# Nanobody variants against Helicobacter PurS

The target was the phosphoribosylformylglycinamidine synthase subunit PurS, from an unclassified Helicobacter.

Target sequence: MIKVKIEVSTREGILDPEAKAIYTALLHIDDKVASLKKSTVFYIDLDVSCVNEANMKAIALCEELLVNLVIQDYKIEVLS

Starting nanobody (VHH), numbered sequentially rather than by an antibody scheme: QVQLQESGGGLVQAGGSLRLSCAASGNDGVVLFMGWYRQAPGKERELVASISVVGRTDYADSVKGRFTISRDNAKNTVYLQMNSLKPEDTAVYYCAANTGVTFIYSPRREESYNYWGQGTQVTVSS

Folding the sequences together gives this model.
Amino acid sequence: MIKVKIEVSTREGILDPEAKAIYTALLHIDDKVASLKKSTVFYIDLDVSCVNEANMKAIALCEELLVNLVIQDYKIEVLS
Amino acid sequence: QVQLQESGGGLVQAGGSLRLSCAASGNDGVVLFMGWYRQAPGKERELVASISVVGRTDYADSVKGRFTISRDNAKNTVYLQMNSLKPEDTAVYYCAANTGVTFIYSPRREESYNYWGQGTQVTVSS
């Protein structure tokens, strides 16, 4: 069993509408908030025995479902 | 460690074709992404095309429909078929690869690639 961490965030230069809505709401609470960015993190247990297989499966999950590569980026880390 | 060796560059007339190859060799690397970047004199290096280990491809808008990236996993080799070449395609073309050493980033990000070839010159005459 290998655990991976997948962080998904909006690409630099692309508007994240949810983050913008949260930021606008935060300005009503504190007008000194200068910026906001958010990410989604997935922790996934993979039933594999080696890091190479874990990496390949994690990439497939990102590209097939978890990430819209047109507007988002991902970062994968094997946690052991 | 992975070594990248480009080949196939050269001089070609406008409208012509070239096929670039990049062979990855080394001890233990599974090549997760491969890509081609290019740099013309006085310009920043730019992504031309990338291909992931699962076969997803991306292209720069300026080359869509003219260039095709592919890989041969048995040979650990990536290819760039360049058709309908224009003088604006003149550049040094670099092969780049990610083998997942610490983190794996999306293939569109230049920092995703931790190995780089020496470059091969492509010159397109008008």
């Amino acid at each position: 069993m290998i655990k991976v961490k997948i962080e998904v965030s909006t690409r630099e230069g692309i508007l994240d509408p949810e983050a913008k809505a949260i930021y606008t709401a935060l300005l009503h609470i504190d007008d000194k908030v200068a910026s906001l960015k958010k990410s989604t993190v997935f922790y996934i247990d993979l039933d594999v025995s080696c890091v190479n297989e874990a990496n390949m499966k994690a990439i497939a999950l990102c590209e097939e479902l978890l990430v819209n590569l047109v507007i988002q980026d991902y970062k994968i880390e094997v946690l052991s | 460690q992975v070594q990248l060796q480009e080949s196939g560059g050269g001089l070609v007339q406008a409208g012509g074709s070239l096929r670039l190859s990049c062979a990855a060799s080394g001890n233990d690397g599974v090549v997760l992404f491969m890509g081609w970047y290019r740099q013309a004199p006085g310009k920043e290096r730019e992504l031309v095309a990338s291909i992931s280990v699962v076969g997803r491809t991306d292209y720069a808008d300026s080359v869509k429909g003219r260039f095709t990236i592919s890989r041969d996993n048995a040979k650990n080799t990536v290819y760039l078929q360049m058709n309908s070449l224009k003088p604006e395609d003149t550049a040094v073309y670099y092969c780049a690869a990610n083998t997942g050493v610490t983190f794996i980033y999306s293939p569109r990000r230049e920092e995703s690639y931790n190995y780089w070839g020496q470059g091969t010159q492509v010159t397109v005459s008008s």

All structures and changes in binding described here were computed, not measured.

## F103Y

Predicted binding was unchanged by F103Y, in the nanobody's CDR3. Phe103 had packed against Lys75 and Glu77 on a target strand, and Tyr103 did the same. The added hydroxyl apparently found no useful partner. The starting design remained the parent, the best design so far and the basis for the next variant.

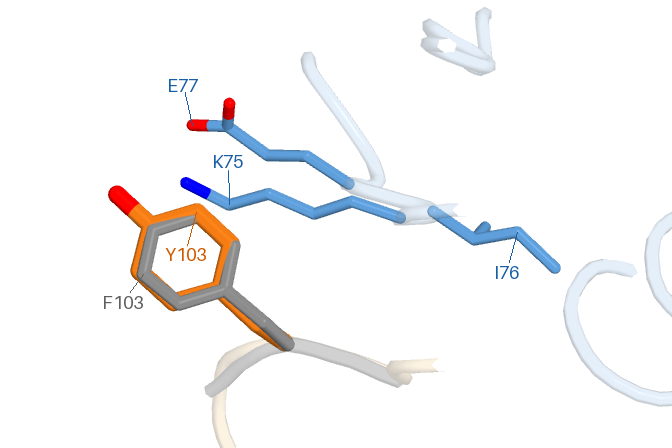
F103Y beside target Lys75, Ile76 and Glu77, with the old side chain in gray, the new one in orange and target residues in blue. Only one of the repeated predictions is pictured each time, with dashes for its possible hydrogen bonds; only those that persist from model to model count as bonds in the text.

## V54A and D58V

With V54A and D58V in CDR2, predicted affinity rose. Val54 had rested on target Ala60, whereas the smaller Ala54 only grazed Glu63. Asp58 had no steady contact, and Val58 lightly touched target Leu69. Nanobody Arg56 also gained a hydrogen bond to the backbone of Glu63.

Less bulk at 54 may have let the loop settle against the helix, or removing an acid near Glu63 may have helped; the two changes were not separated. This variant became the parent.

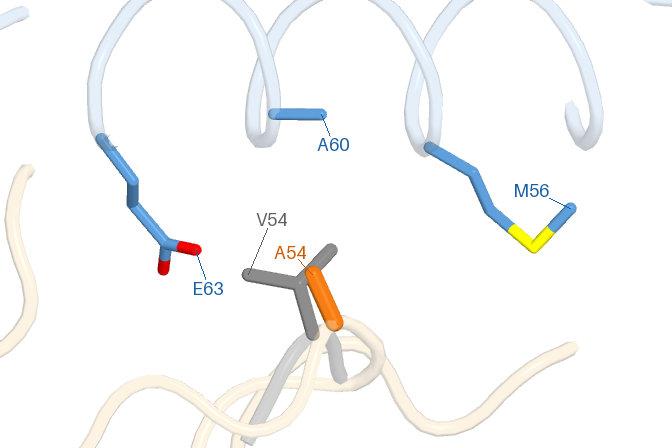
V54A with target Met56, Ala60 and Glu63.

## R56I and Y105K

Predicted affinity fell sharply when R56I in CDR2 was combined with Y105K in CDR3. In the parent, Arg56 packed against target Glu63 and hydrogen-bonded to its backbone, while Tyr105 lay against target Lys75. The variant could not be placed reliably on the target, so its contacts were unknown. A lysine in place of the ring might have been repelled by Lys75, but Ile56 could also have contributed. Neither change was kept.

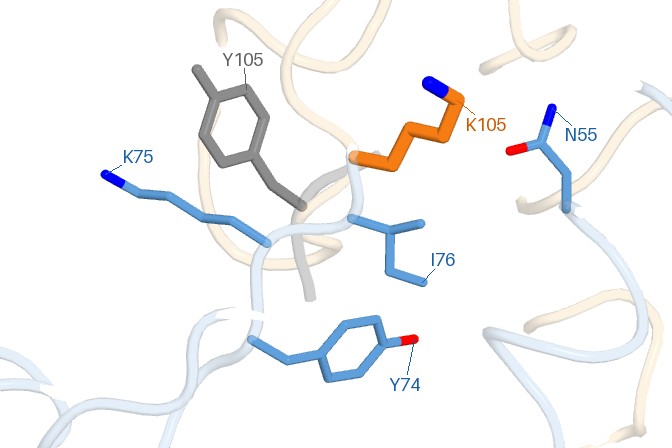
Y105K with target Asn55, Tyr74, Lys75 and Ile76.

## P107L

The CDR3 change P107L left predicted affinity about where it was. Pro107 had packed against target Leu69 and Tyr74, while Leu107 only brushed these residues and Glu63. Next door, nanobody Ser106 lost its packing on Asp73 and a hydrogen bond to the Tyr74 backbone. The contacts did not explain why these losses cost so little. The parent kept its proline.

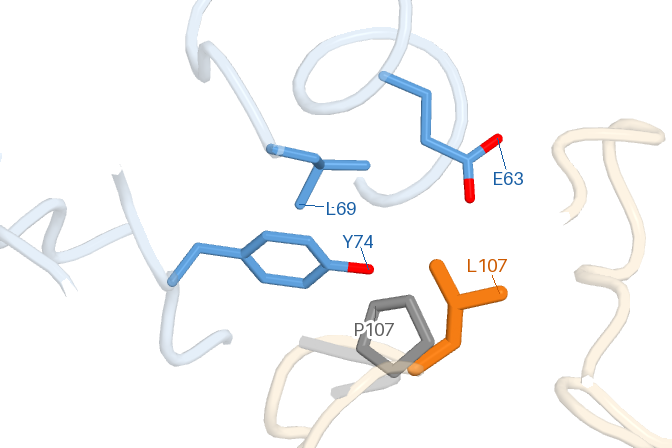
P107L with target Glu63, Leu69 and Tyr74.

## G100Q

G100Q, also in CDR3, made no appreciable difference to predicted binding. Gly100 had been in marginal contact with target Asn55, and Gln100 found no lasting partner, suggesting that it lay clear of the interface. Nanobody Leu32 stopped packing on Asn55, and Ile104 on Ile76, without an evident penalty. The change was not carried forward.

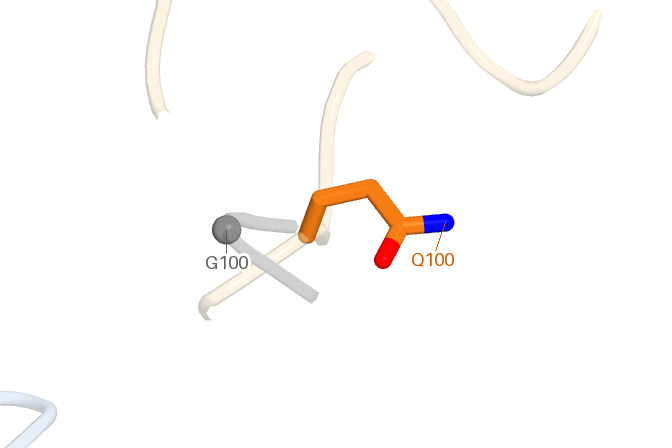
G100Q, with no target residue near enough to be drawn.

## L32I and Y105N

Together, L32I in CDR1 and Y105N in CDR3 were expected to reduce affinity. Leu32 had packed against Asn55 and Ile59 on the target helix, and Tyr105 against Lys75. No dependable binding arrangement emerged for the variant. Isoleucine branches closer to the backbone than leucine, and asparagine lacks the broad face of tyrosine, so either could have spoiled the fit. The parent stayed the same.

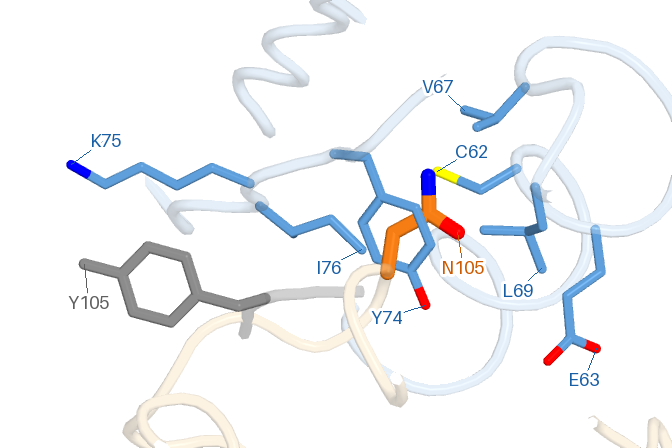
Y105N, with the variant overlaid on the parent's pose, near target Cys62, Glu63, Val67, Leu69, Tyr74, Lys75 and Ile76.

## F103I and I104V

Predicted binding was improved by the adjacent CDR3 changes F103I and I104V. Ile103 kept the packing on target Lys75 but gave up that on Glu77. Val104 retained the backbone hydrogen bond with target Ile76, while losing the packing that Ile104 had made on Asn55, Ile59 and Ile76. New hydrogen bonds appeared just upstream, from the backbone of nanobody Val101 to Asn55 and between the backbones of nanobody Thr102 and target Val78.

Smaller side chains may have let CDR3 lie closer to the target strand and extend its pairing, an arrangement that suits β-branched residues. Neither change could be credited alone. Both entered the parent.

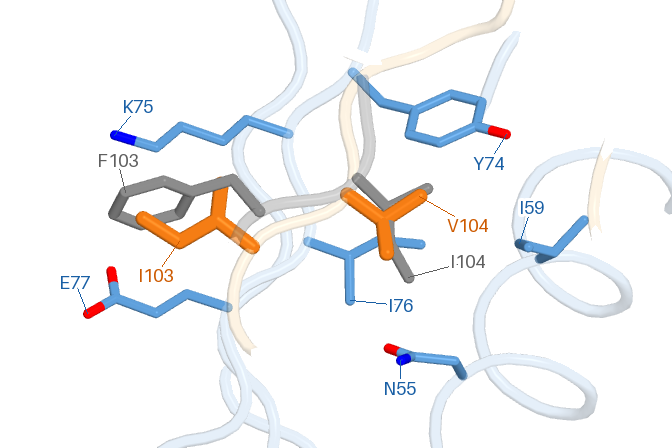
F103I and I104V with target Asn55, Ile59, Tyr74, Lys75, Ile76 and Glu77.

## V101G

Predicted affinity increased with the single CDR3 change V101G. Valine and glycine both hydrogen-bonded to target Asn55 through the backbone, so no new contact accounted for the gain. Glycine may have relieved crowding beside the helix or allowed a more comfortable backbone conformation. This variant became the parent.

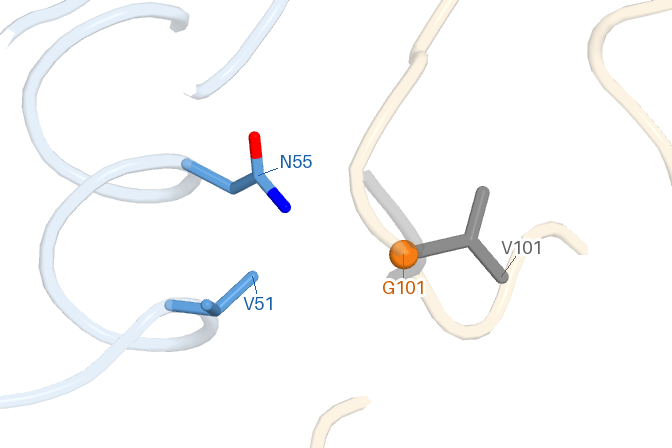
V101G with target Val51 and Asn55.

## R56G and S106G

The pair R56G and S106G had little effect on predicted affinity. In CDR2, Gly56 lost the arginine's packing on target Glu63 but hydrogen-bonded to that residue through its own backbone, and nanobody Ala54 came to rest on Ala60. In CDR3, Ser106 had packed against and hydrogen-bonded to both Asp73 and Tyr74 of the target. Gly106 kept only the backbone pairing with Tyr74, and nanobody Arg109 also slipped off Asp73.

Backbone bonds seemed sufficient at these positions, although a gain at one could have masked a loss at the other. The parent was retained.

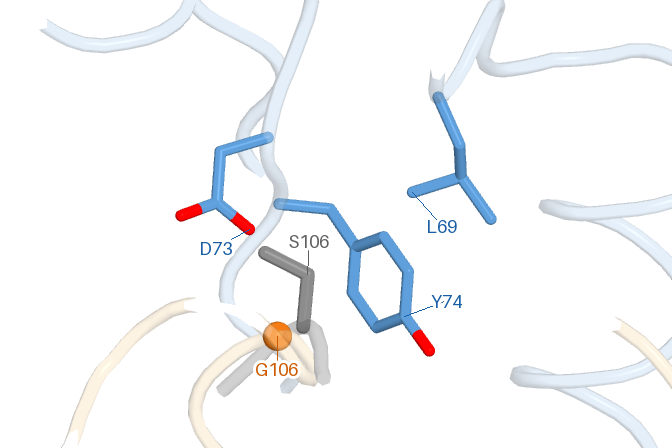
S106G with target Leu69, Asp73 and Tyr74.

## V30T and M34Y

Predicted binding held steady with V30T and M34Y in CDR1. Val30 had packed against Asn52 and Met56 on the target helix, whereas the similarly shaped but more polar Thr30 merely skimmed Asn52. Neither methionine nor tyrosine at 34 engaged the target consistently. The packing at 30 thus appeared to be a modest contributor. Neither change was adopted.

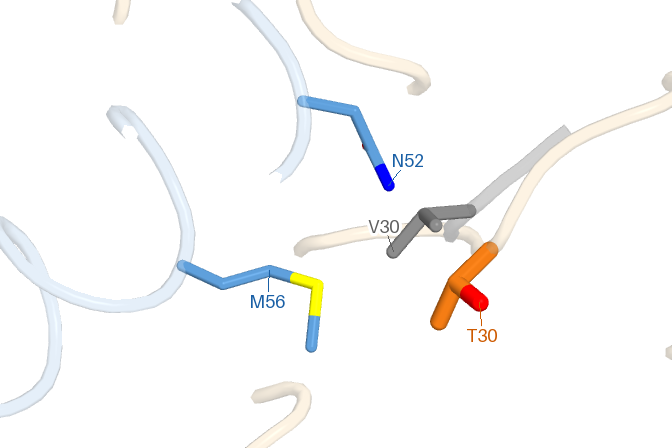
V30T with target Asn52 and Met56.

## V30T and R56G

Combining V30T with R56G also left predicted affinity essentially unchanged. This time Thr30 packed on target Asn52 and Met56 as valine had, so its lighter contact in the previous variant was not inherent to threonine. Gly56 again replaced the arginine's contacts with a backbone hydrogen bond to Glu63. Nanobody Ala54 gained packing on target Ala60, while Phe33 lost its packing on Ile59. These shifts may have offset one another, and the parent remained in place.

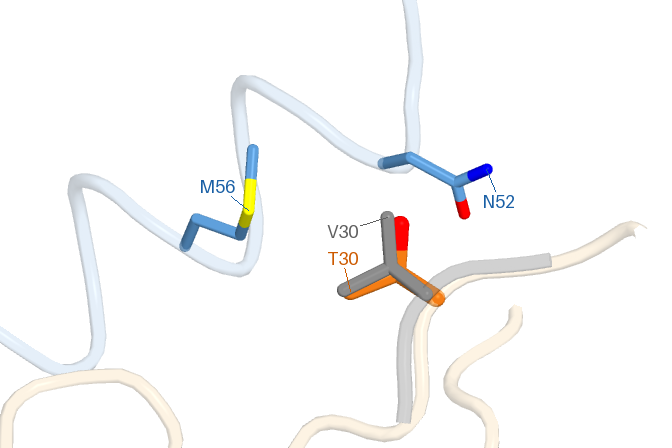
V30T beside Asn52 and Met56 of the target.

## S52Q and I103L

A large drop in predicted affinity followed S52Q in CDR2 and I103L in CDR3. Ser52 had hydrogen-bonded to target Glu63; the longer Gln52 lost that bond and made only glancing contact with Ile59 and Glu63. Leu103 kept the packing on Lys75 and added Glu77, much like the earlier aromatic residues.

The lost serine bond was a plausible cause, since a short hydroxyl can meet a nearby carboxylate where glutamine would overshoot. Losing β-branching at 103 could also have mattered. Both changes were discarded.

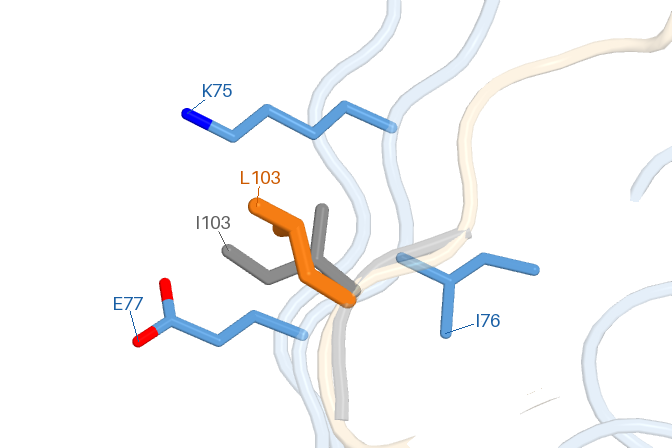
I103L with target Lys75, Ile76 and Glu77.

## G101I and R109Y

G101I and R109Y, both in CDR3, were expected to reduce affinity greatly. Ile101 lost the backbone hydrogen bond to target Asn55 and scarcely touched it. Tyr109 packed on Asp73 as Arg109 had, but without the complementary charge. Hydrogen bonds from nanobody Thr102 to the Val78 backbone and from Arg108 to the Leu69 backbone disappeared, although Leu32 gained packing on Met56.

Since glycine had already outperformed valine at 101, bulk there may have pushed the loop away. A contribution from Tyr109 could not be excluded. The parent was kept.

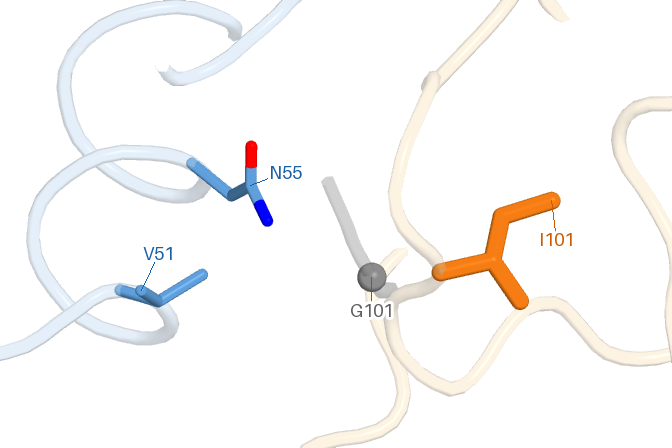
G101I with target Val51 and Asn55.

## R56P and R108S

Predicted binding was strongly reduced by R56P in CDR2 together with R108S in CDR3. Pro56 still packed on target Glu63 but made no hydrogen bond, having neither the arginine side chain nor the backbone NH of glycine. Arg108 had packed against target Arg11, despite their like charges, and hydrogen-bonded to the Leu69 backbone. The short Ser108 bonded to Asp73 instead. Either loss could have driven the decline, and neither change was retained.

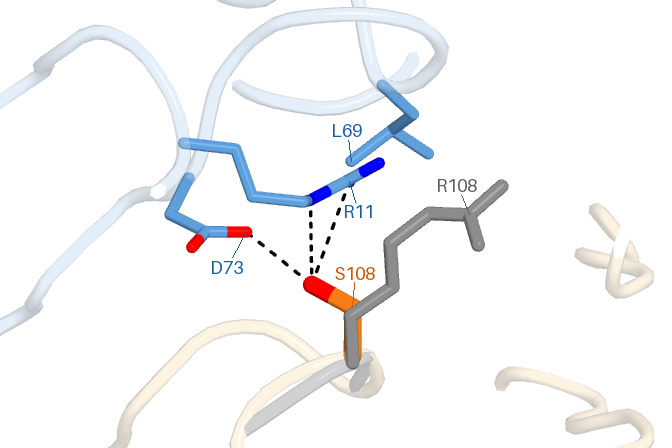
R108S with target Arg11, Leu69 and Asp73.

## L32K and R108K

With L32K in CDR1 and R108K in CDR3, predicted affinity decreased steeply. The modelled complex was too uncertain for contacts to be assigned. Lys32 introduced a charge where leucine had packed against target Asn55 and the hydrophobic Ile59. Lys108 preserved the positive charge but lacked the flat guanidinium group, which may have suited contact with target Arg11 and the Leu69 backbone. The two effects could not be separated, and the parent stood.

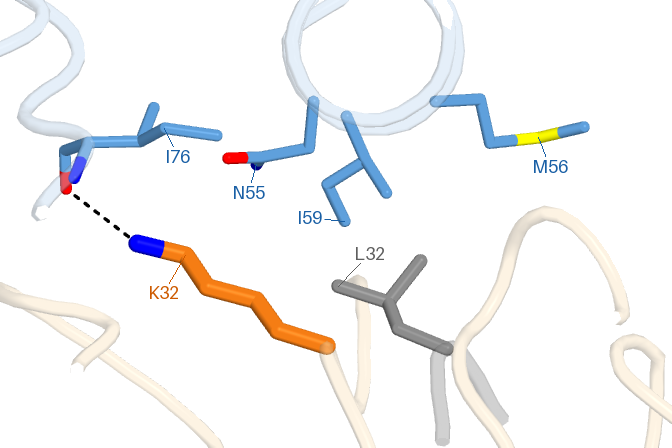
L32K with target Asn55, Met56, Ile59 and Ile76.

## R56G and G100E

Predicted affinity fell when R56G in CDR2 was paired with G100E in CDR3. As before, Gly56 exchanged the arginine's contacts for a backbone hydrogen bond to target Glu63, and nanobody Ala54 packed on Ala60. Glu100, like Gly100, hardly touched Asn55.

R56G had been tolerated in other pairings, and glutamine had been tolerated at 100, which cast suspicion on the new negative charge. The contacts themselves showed no cause. The variant was set aside.

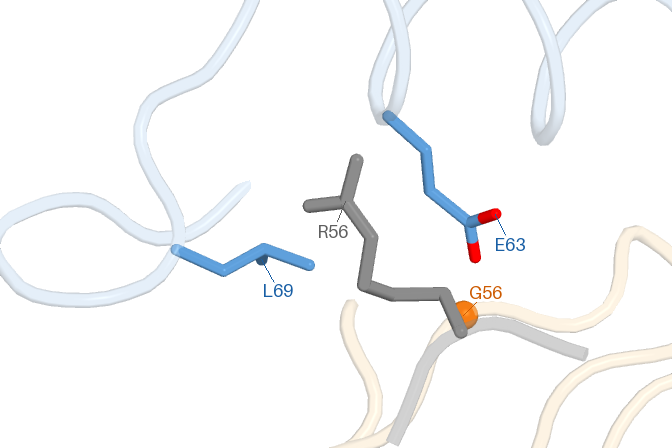
R56G with target Glu63 and Leu69.

## R56K and R108E

The combination of R56K and R108E lowered predicted affinity substantially. In CDR2, Lys56 packed on target Glu63 and Leu69 but lost the hydrogen bond to the Glu63 backbone. In CDR3, Glu108 formed a salt bridge with target Arg11, giving up the arginine's packing there and its bond to the Leu69 backbone. Nanobody Val30 also lost its packing on Met56.

Turning a like-charge pair into a salt bridge was therefore not enough in this variant, perhaps because the lost hydrogen bonds mattered more. The parent was unchanged.

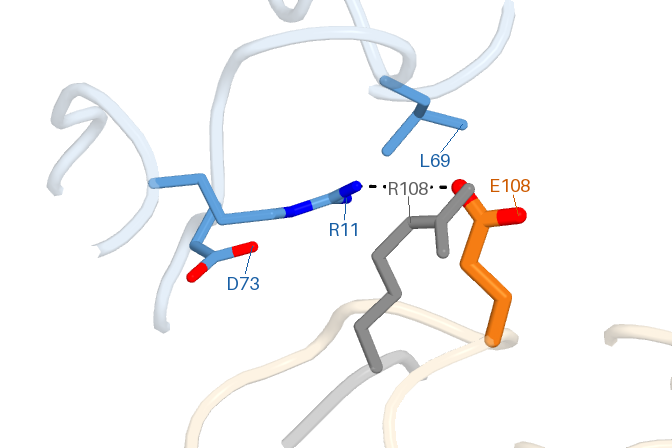
R108E with target Arg11, Leu69 and Asp73.

## V104F

On its own, the CDR3 change V104F caused a large fall in predicted affinity. Phe104 kept the valine's backbone hydrogen bond with target Ile76 and added packing on Asn55, Ile59 and Ile76, while nanobody Ile103 gained contact with Glu77.

These extra contacts resembled those present before F103I and I104V. The space between the target's helix and strand probably suited a small side chain, with a ring fitting only under strain. Val104 was kept.

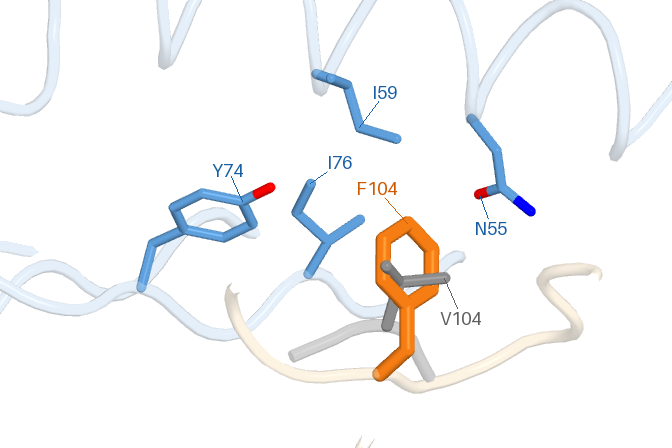
V104F with target Asn55, Ile59, Tyr74 and Ile76.

## The final design and what the target favors

The best design carried V54A, D58V, V101G, F103I and I104V. Its predicted binding was greatly improved over the start, and its interface was modelled with confidence.

Final sequence: QVQLQESGGGLVQAGGSLRLSCAASGNDGVVLFMGWYRQAPGKERELVASISVAGRTVYADSVKGRFTISRDNAKNTVYLQMNSLKPEDTAVYYCAANTGGTIVYSPRREESYNYWGQGTQVTVSS

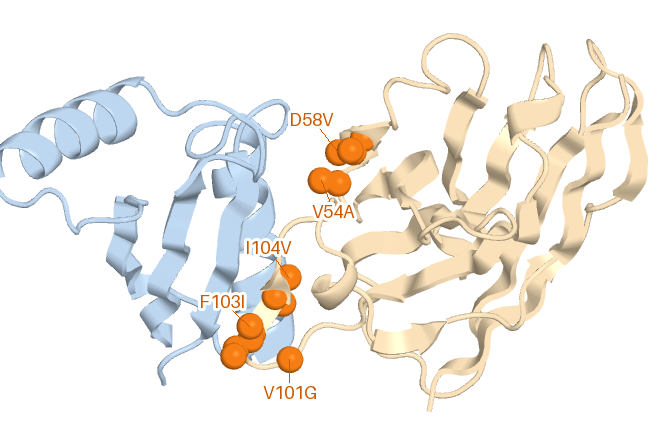
The final complex, with the target in pale blue, the nanobody in pale orange and the side chains that differ from the start as orange spheres.

The predictions favored a CDR3 that paired with the target strand through its backbone: nanobody Thr102 with Val78, Val104 with Ile76, and Ser106 with Tyr74. Compact residues suited this stretch, with glycine at 101 beside Asn55 and valine at 104, the latter adopted together with Ile103. Ile103 and the aromatic Tyr105 covered target Lys75.

Along the target helix, the favored design placed hydrophobic Leu32 and Phe33 against Ile59, with valine or threonine acceptable at 30. Glu63 was best met by the short hydroxyl of Ser52 and a hydrogen bond from position 56, supplied by arginine or by the glycine backbone. Small Ala54 and uncharged Val58 helped as a pair. At the end of the CDR3 contact, the predictions favored keeping Arg108 by target Arg11 and Leu69, and Arg109 by Asp73.

The clearest thing to avoid was bulk at 104, and probably at 101. Replacing Leu32, Ser52, Tyr105, Arg108 or Arg109, putting isoleucine, proline or lysine at 56, or adding an acid at 100 also accompanied weaker predicted binding, though always alongside another change. Overall, the predictions favored a close backbone fit over additional side-chain packing.